User: The target is methionine--tRNA ligase from Bacteria candidate phyla, possibly one domain of it.

Target sequence: MISIDEFKKTELKVGKVLKVEEIEGLDKLYKLTVDLGEEKPRTILAGVKQFLKPKDLKNKNIVVVANLEPKEVRGVLSEGMLLAAEDEKGQPTLISPVAKVSPGTVIR

Starting antibody Fv, numbered sequentially along each chain: VH: QVQLVQSGAEVRKPGASVTVSCKTSGYTFDNDQLVWVRQAPGQGLEWMGVILLKTGRSYFAQKFKGRVTLTRDTSTSTVFMELSSLRSDDTAIYYCARKIFEKDSNGDPVFTYFWGQGTLVTVSS VL: DIVMTQSPLSLPVTPGEAASISCRSSQSVVDAEGYVTLDWYLQKPGQSPQLLIYLASNRYTGVPHRFSGSGSGTEFTLKISRVEAEDVGVYYCMQRLQLLTFGQGTKVEIK

Backbone model:
Amino acid sequence: MISIDEFKKTELKVGKVLKVEEIEGLDKLYKLTVDLGEEKPRTILAGVKQFLKPKDLKNKNIVVVANLEPKEVRGVLSEGMLLAAEDEKGQPTLISPVAKVSPGTVIR
Amino acid sequence: QVQLVQSGAEVRKPGASVTVSCKTSGYTFDNDQLVWVRQAPGQGLEWMGVILLKTGRSYFAQKFKGRVTLTRDTSTSTVFMELSSLRSDDTAIYYCARKIFEKDSNGDPVFTYFWGQGTLVTVSS
Amino acid sequence: DIVMTQSPLSLPVTPGEAASISCRSSQSVVDAEGYVTLDWYLQKPGQSPQLLIYLASNRYTGVPHRFSGSGSGTEFTLKISRVEAEDVGVYYCMQRLQLLTFGQGTKVEIK
Repeated sequence: MISIDEFKKTELKVGKVLKVEEIEGLDKLYKLTVDLGEEKPRTILAGVKQFLKPKDLKNKNIVVVANLEPKEVRGVLSEGMLLAAEDEKGQPTLISPVAKVSPGTVIR
Repeated sequence: QVQLVQSGAEVRKPGASVTVSCKTSGYTFDNDQLVWVRQAPGQGLEWMGVILLKTGRSYFAQKFKGRVTLTRDTSTSTVFMELSSLRSDDTAIYYCARKIFEKDSNGDPVFTYFWGQGTLVTVSS
Repeated sequence: DIVMTQSPLSLPVTPGEAASISCRSSQSVVDAEGYVTLDWYLQKPGQSPQLLIYLASNRYTGVPHRFSGSGSGTEFTLKISRVEAEDVGVYYCMQRLQLLTFGQGTKVEIK
């Protein structure tokens, strides 16, 4: 079990996917441009390329872990992590607010 | 061609701040990264942080969080590294470096850096 | 932060001898696409660091074949089959999966 203080260290925010790019050599990852309500959008790599099409992501609201240490894959620095739910077959589905909220809305 | 020119040597007293500039040739659109690395006399390389040139967002090694600020001026293509609350053990050569991405013959990623000339910062009482 | 630990930190060698440098990471440096994001650099006296080995085992362009890298996961080795005078300097392993971290460096010197 974790404490509430440990959980509160995690920053979760609503992001809006502005662009989905395929990068040569990234077989599992899409490069996402994500609006998190900041001055400039973030780059986030998302490991859903083998399951979702760009149209399933573009213009969607997503849940982002916004305070992860950046990770780099093939020269692309990922500035967060998309959260997805996996069904019984291991298929990811997006997690999104039921009601409309703006990019950058804090989730807690 | 990537070129990096750093500002000149600095002398500071403990408790002061220092700013080192790094002028670089223009940016591309994506994840262009400029890193800062220091090397104290007779010591190893120590990564300090990175600035994403397009967005201005910065990320730091844990050791330097709260003391280092990275900014850029897009009009002059210059990055600034400010180190505050200086101590004598901050005496080092400070390098900026541009990350260069290449592909090898197999399509695998290769990363190297194009380094600035280094800036000596001396902190003494 | 991912901590990189090199051994030995000082390595005096006789010309023509083999040299072996180890590097251990505090956690895996394999990325989401399966790449081992561990590189080796050499800093010769008075010079900036230069890339020797990328992705644990691949020699960078122009690097002599006497240099070889191996390892996976968290444990890595750089070998120099026959050390030459020009190989003097400090060798660093470096991870670039999670930001960037250098090992402490291994100073190779001619006895």

Expert: All structures and binding effects here are predictions, not measurements.

User: What happens with heavy L to I at position 52, light D to F at position 31 and light L to I at position 99?

Expert: Heavy L52 rests against target L77 and E79, light D31 against target V73, and light L99 against target P70, with a backbone hydrogen bond. The mutant is predicted to impair binding severely. No reliable pose emerges, so the cause is unclear and the starting design remains the current lead.

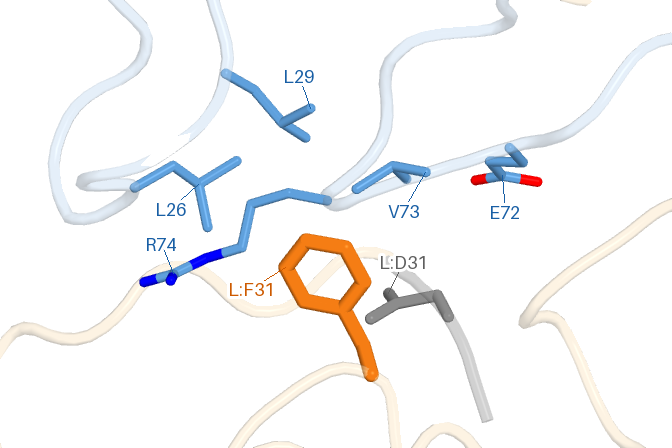
Light D to F at position 31 near target L29, V73 and R74, with the old side chain gray, the new one orange and the target blue. Here and below, any dashes link polar atoms that lie close in one sampled model; the text goes by what most predictions agree on, which may be fewer bonds.

User: Calling antibody residues heavy or light and leaving the target's unmarked, what about heavy N to Y at position 31, heavy Y to R at position 59 and light Y to A at position 35?

Expert: Heavy N31 touches V76 and L77, heavy Y59 touches P70 and L77 and hydrogen-bonds to E79, and light Y35 hydrogen-bonds to R74. These mutations are predicted to impair binding greatly. The pose shifts, heavy Y31 meets G75 instead, and light A35 loses contact. Heavy R59 pairs with E79 but lies near R42, which may repel it.

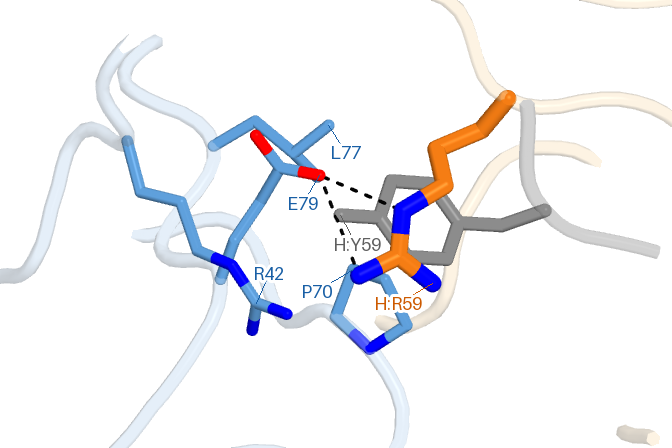
Heavy Y to R at position 59, with target R42, P70 and E79.

User: And heavy K to L at position 103, heavy S to E at position 105 and light A to E at position 32?

Expert: Heavy K103 forms a salt bridge with E24, heavy S105 has no stable contact, and light A32 touches L29. Binding is predicted to stay about the same, so nothing is kept. Heavy L103 grazes R74, heavy E105 stays free and light E32 still touches L29. The salt bridge seems dispensable.

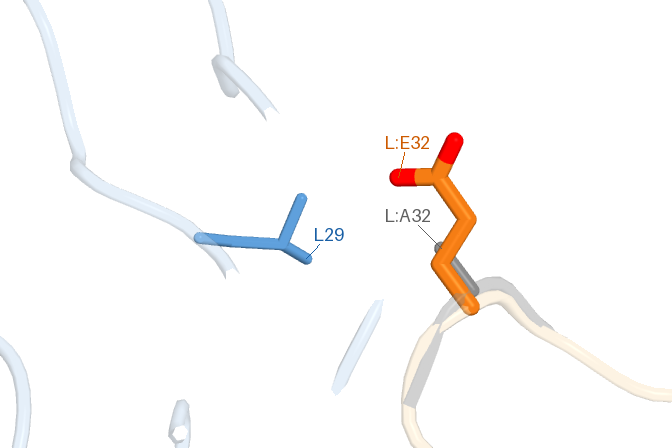
Light A to E at position 32, with target L29.

User: What about heavy F to G at position 29, heavy F to Y at position 111 and light A to E at position 32?

Expert: Heavy F29 makes no lasting target contact, heavy F111 lies against R74 and G75, and light A32 touches L29. This mutant is predicted to improve binding and becomes the current lead. Heavy Y111 hydrogen-bonds to E72 and the G75 backbone, as heavy N31 now does too. Heavy G29 stays out of contact and light E32 keeps L29. The added hydroxyl plausibly helps, though no mutation is isolated.

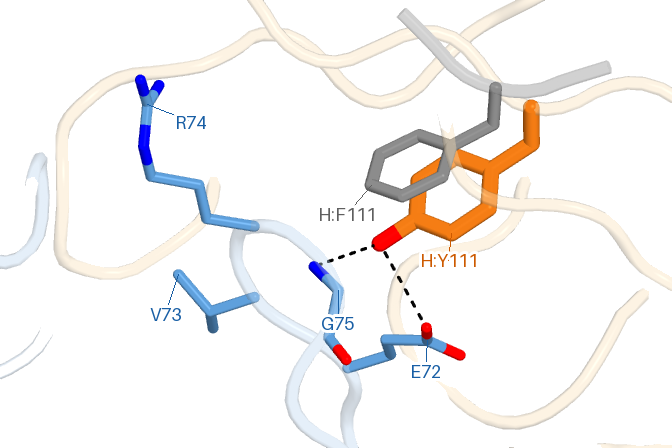
Heavy F to Y at position 111, with target E72, R74 and G75.

User: On that lead, how about heavy Y to R at position 59, heavy Y to F at position 111 and light Y to F at position 35?

Expert: These tyrosines hydrogen-bond to E79, to E72 and G75, and to R74, respectively. Replacing them is predicted to impair binding sharply. Neither phenylalanine can make those bonds, heavy N31 lets go of E72 and G75, and heavy R59 again pairs with E79 close to R42. Lost hydrogen bonds and repulsion may both contribute.

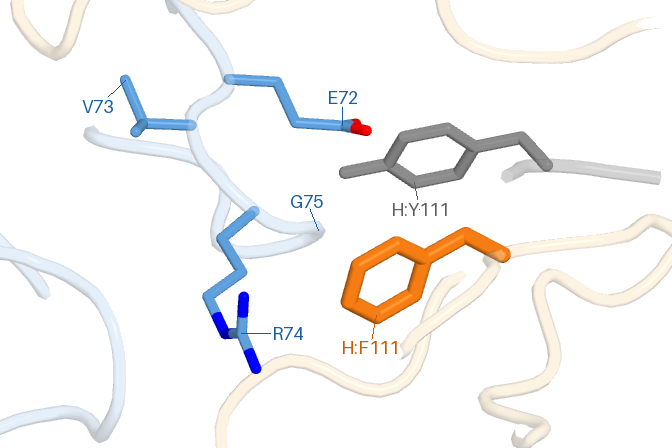
Heavy Y to F at position 111, with target E72, R74 and G75.

User: And heavy K to L at position 103, heavy T to L at position 112 and light N to K at position 58?

Expert: Only heavy K103 engages the target, pairing with E24 while sitting near the positive R74. The combination is predicted to improve binding, and it becomes the current lead. Heavy L103 just brushes R74 and the other two make no steady contact. Relieved repulsion could help, but the same leucine brought no gain in an earlier mutant, so the contacts leave this largely unexplained.

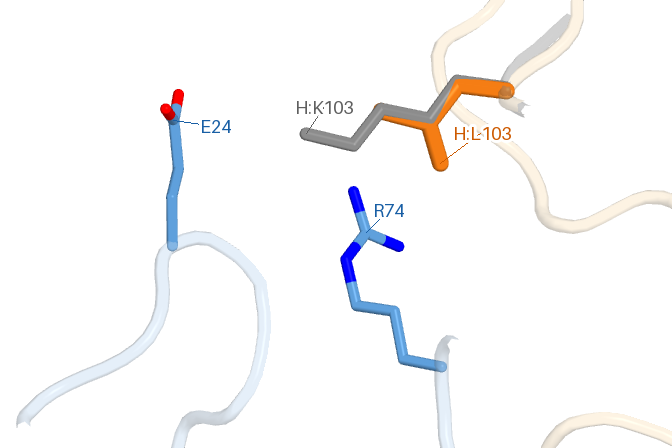
Heavy K to L at position 103, with target E24 and R74.

User: What of heavy N to F at position 31, heavy Y to R at position 59 and light Y to F at position 35?

Expert: Heavy N31 hydrogen-bonds to E72 and G75, heavy Y59 to E79 and light Y35 to R74. The mutant is predicted to impair binding heavily. Heavy F31 settles against K31, T43, V76 and L77, heavy R59 sits near R42 without pairing with E79, and light F35 hardly reaches R74. The new packing apparently cannot replace the polar bonds.

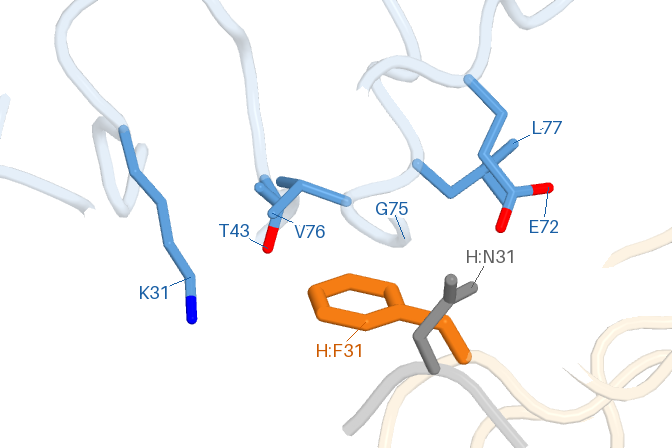
Heavy N to F at position 31, with target K31, E72, V76 and L77.

User: Suppose the heavy chain takes N to D at position 31, T to A at position 55 and F to T at position 101?

Expert: Heavy N31 bonds to E72 and G75, heavy T55 touches K40, and heavy F101 covers R74 and G75. This set is predicted to impair binding. Heavy D31 pairs with K31 instead, perhaps because aspartate cannot donate hydrogen bonds and repels E72. The smaller heavy A55 and T101 give up packing on K40 and R74.

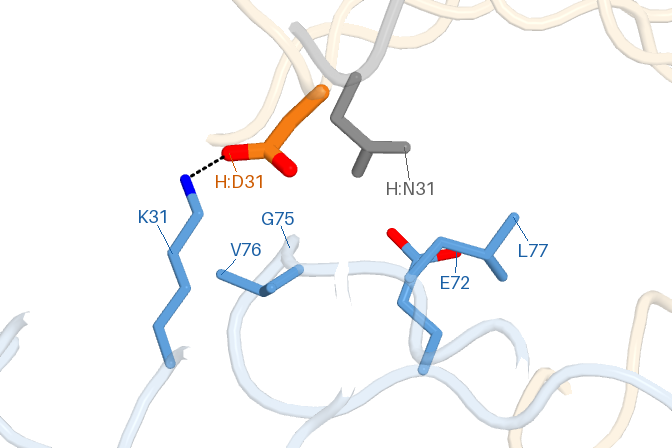
Heavy N to D at position 31, with target K31, E72 and G75.

User: And heavy G to K at position 107, light E to D at position 32 and light V to T at position 36?

Expert: Heavy G107 bonds to R74 through its own backbone, light E32 touches L29, and light V36 has no steady contact. Predicted binding is essentially unchanged, and the current lead stays. Heavy K107 keeps the bond, which needs no particular side chain. Light D32 only skims L29 and its neighbors, and light T36 remains uninvolved.

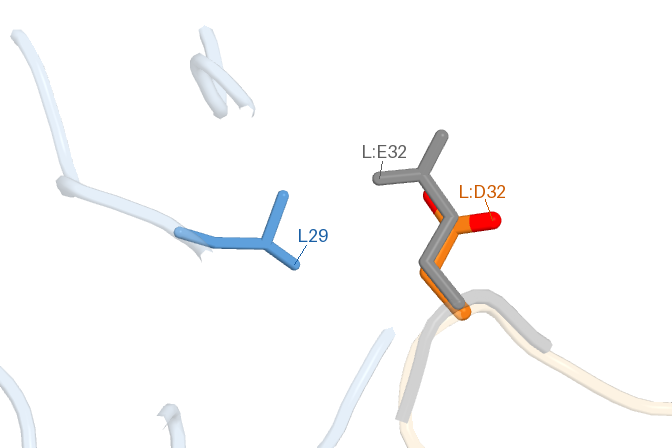
Light E to D at position 32, with target L29.

User: How about heavy K to E at position 54, light D to F at position 31 and light L to Y at position 99?

Expert: Heavy K54's backbone bonds to K40, and light D31 touches V73. Light L99 lies against E69 and P70, bonding backbone to backbone with the latter. Together the mutations are predicted to impair binding. Heavy E54 keeps its bond and light F31 spreads over L29, K71 and V73, but light Y99 loses the P70 bond and light E32 leaves L29. The bulky rings may unsettle the light loops.

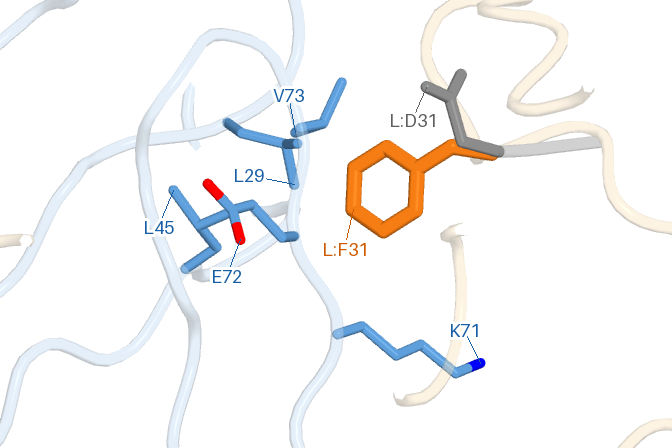
Light D to F at position 31, with target L29, K71 and V73.

User: What about heavy N to D at position 31, heavy P to A at position 109 and heavy Y to F at position 111?

Expert: Heavy N31 and Y111 both bond to E72 and G75, while heavy P109 grazes R74. The changes are predicted to impair binding. Heavy D31 has no stable contact, heavy A109 leans on R74, and heavy F111 only packs. Losing donors to E72 and G75 is the likely cost.

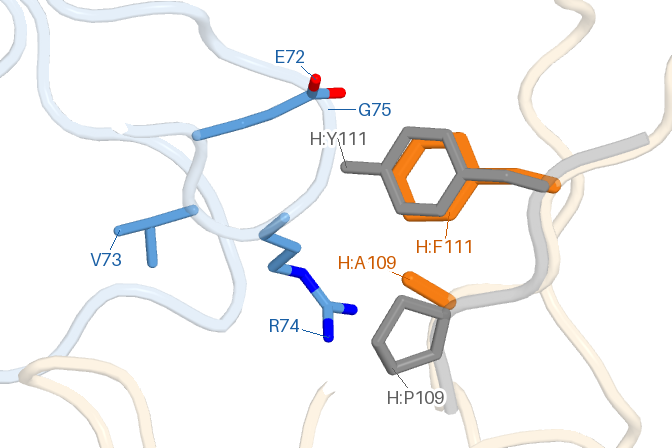
Heavy Y to F at position 111 and P to A at position 109, with target E72, R74 and G75.

User: And heavy P to W at position 109, light E to K at position 32 and light E to S at position 33?

Expert: Heavy P109 grazes R74 and light E32 touches L29. Light E33 meets L26 and V73 and bonds to the backbone of D27 and K28. This mutant is predicted to impair binding drastically. With no dependable pose, the reason is uncertain, though serine may be too short to hold that target loop.

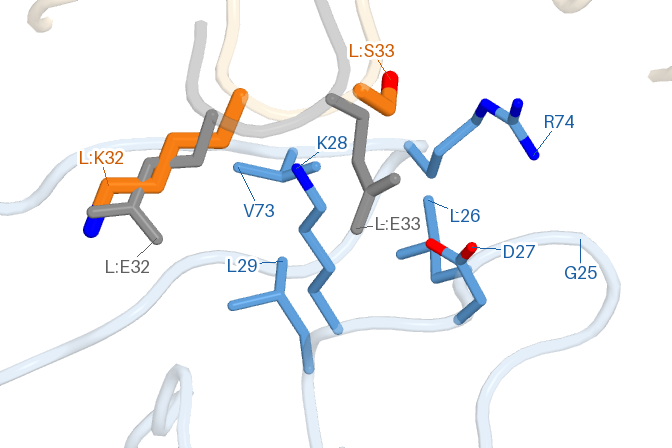
Light E to S at position 33 and E to K at position 32, with target D27, K28 and L29.

User: What happens with heavy Y to F at position 111, light Y to H at position 35 and light L to S at position 97?

Expert: Heavy Y111 bonds to E72 and G75, light Y35 to R74, and light L97 to E72, backbone to backbone. The trio is predicted to impair binding. Those bonds all vanish, as does light Q98's to E69, probably loosening the hold along this stretch.

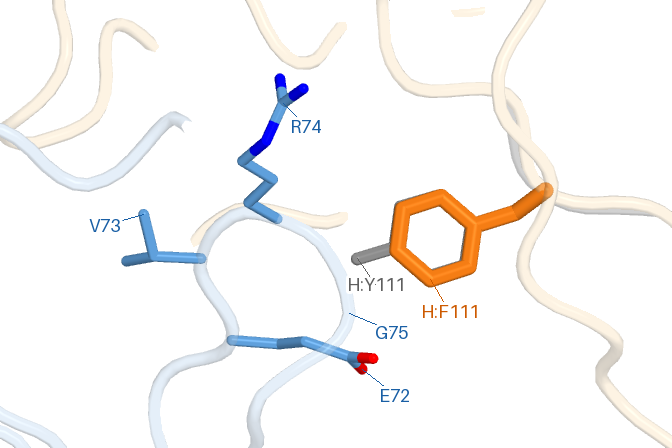
Heavy Y to F at position 111, with target E72 and G75.

User: And heavy G to T at position 107, light E to D at position 33 and light R to N at position 96?

Expert: Heavy G107's backbone bonds to R74, light E33 holds the backbone of D27 and K28, and light R96 brushes E72. Little change in binding is predicted, so the current lead stands. Heavy T107 and light N96 behave like their predecessors, while light D33 switches to a salt bridge with R74. Heavy Y111 trades its E72 bond for R74's backbone, and light Y35 releases R74. Gains and losses may cancel.

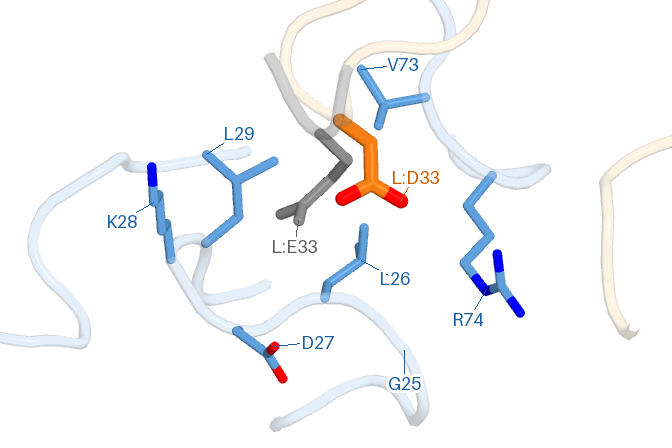
Light E to D at position 33, with target D27, K28 and R74.

User: How about heavy D to E at position 30, heavy N to Y at position 31 and heavy F to H at position 101?

Expert: Heavy D30 pairs with K31, heavy N31 bonds to E72 and G75, and heavy F101 covers R74 and G75. The mutant is predicted to impair binding greatly. Heavy E30 keeps the salt bridge, heavy H101 adds a G75 bond, and heavy Y31 bonds to K31 and T43. But heavy Y111 and light L97 also lose their E72 bonds, suggesting the new contacts are a poor trade.

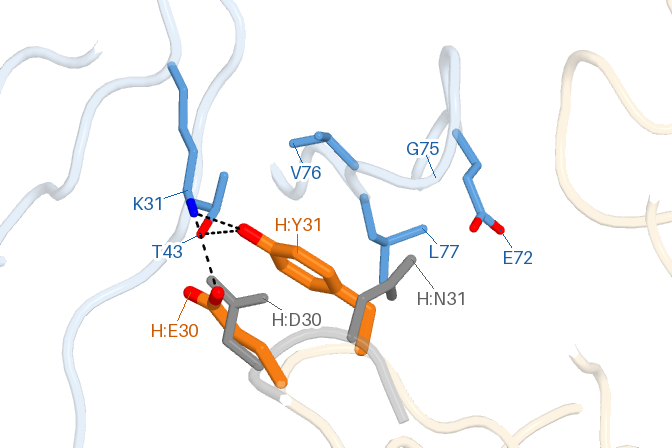
Heavy N to Y at position 31 and D to E at position 30, with target K31, T43 and E72.

User: And heavy R to G at position 57, heavy F to L at position 101 and heavy Y to F at position 111?

Expert: Heavy R57 pairs with E38 and E79 and bonds to the backbone of K40 and P41. Heavy F101 covers R74 and G75, and heavy Y111 bonds to E72 and G75. These mutations are predicted to impair binding severely. Heavy G57 loses contact, heavy L101 scarcely meets R74, and heavy F111 touches only G75. Heavy N31 and Q33 release E72 too, so two anchors probably fail together.

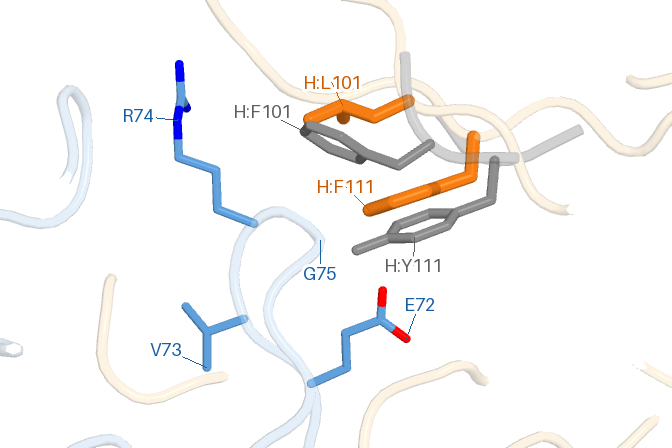
Heavy Y to F at position 111 and F to L at position 101, with target E72, R74 and G75.

User: Which design comes out best, and what does this target want?

Expert: The best carries heavy G29, L103, Y111 and L112 with light E32 and K58. It is predicted to bind better than the start, with a confidently modelled interface.

Final sequences: VH: QVQLVQSGAEVRKPGASVTVSCKTSGYTGDNDQLVWVRQAPGQGLEWMGVILLKTGRSYFAQKFKGRVTLTRDTSTSTVFMELSSLRSDDTAIYYCARKIFELDSNGDPVYLYFWGQGTLVTVSS VL: DIVMTQSPLSLPVTPGEAASISCRSSQSVVDEEGYVTLDWYLQKPGQSPQLLIYLASKRYTGVPHRFSGSGSGTEFTLKISRVEAEDVGVYYCMQRLQLLTFGQGTKVEIK

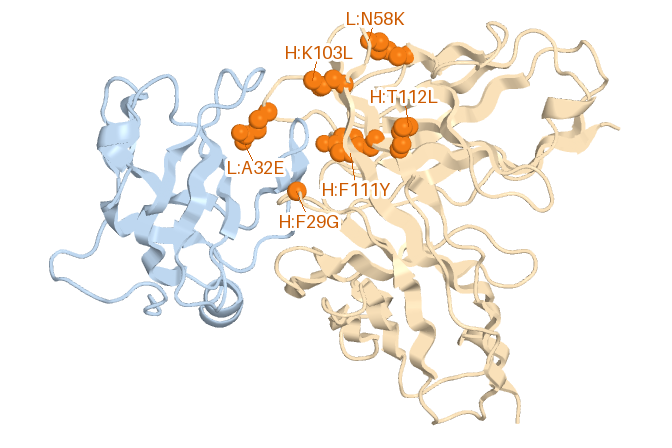
The final complex, target pale blue and binder pale orange, with side chains that differ from the start as orange spheres.

The predictions favor hydrogen-bond donors around E72 and G75: heavy N31, Q33 and Y111, with heavy K99 supplying a positive charge. They favor heavy R57 against E38 and E79, heavy Y59 against P70 and E79, and an aromatic heavy F101 over R74 and G75. On the light chain, they favor an acidic residue at 33, tyrosine at 35 near R74, and leucines at 97 and 99, whose backbones bond to E72 and P70. Heavy 107 tolerates varied side chains.

They disfavor aromatics or aspartate at heavy 31, arginine at heavy 59, phenylalanine at heavy 111 and phenylalanine at light 31. Since mutations always come in groups, each of these preferences is an inference.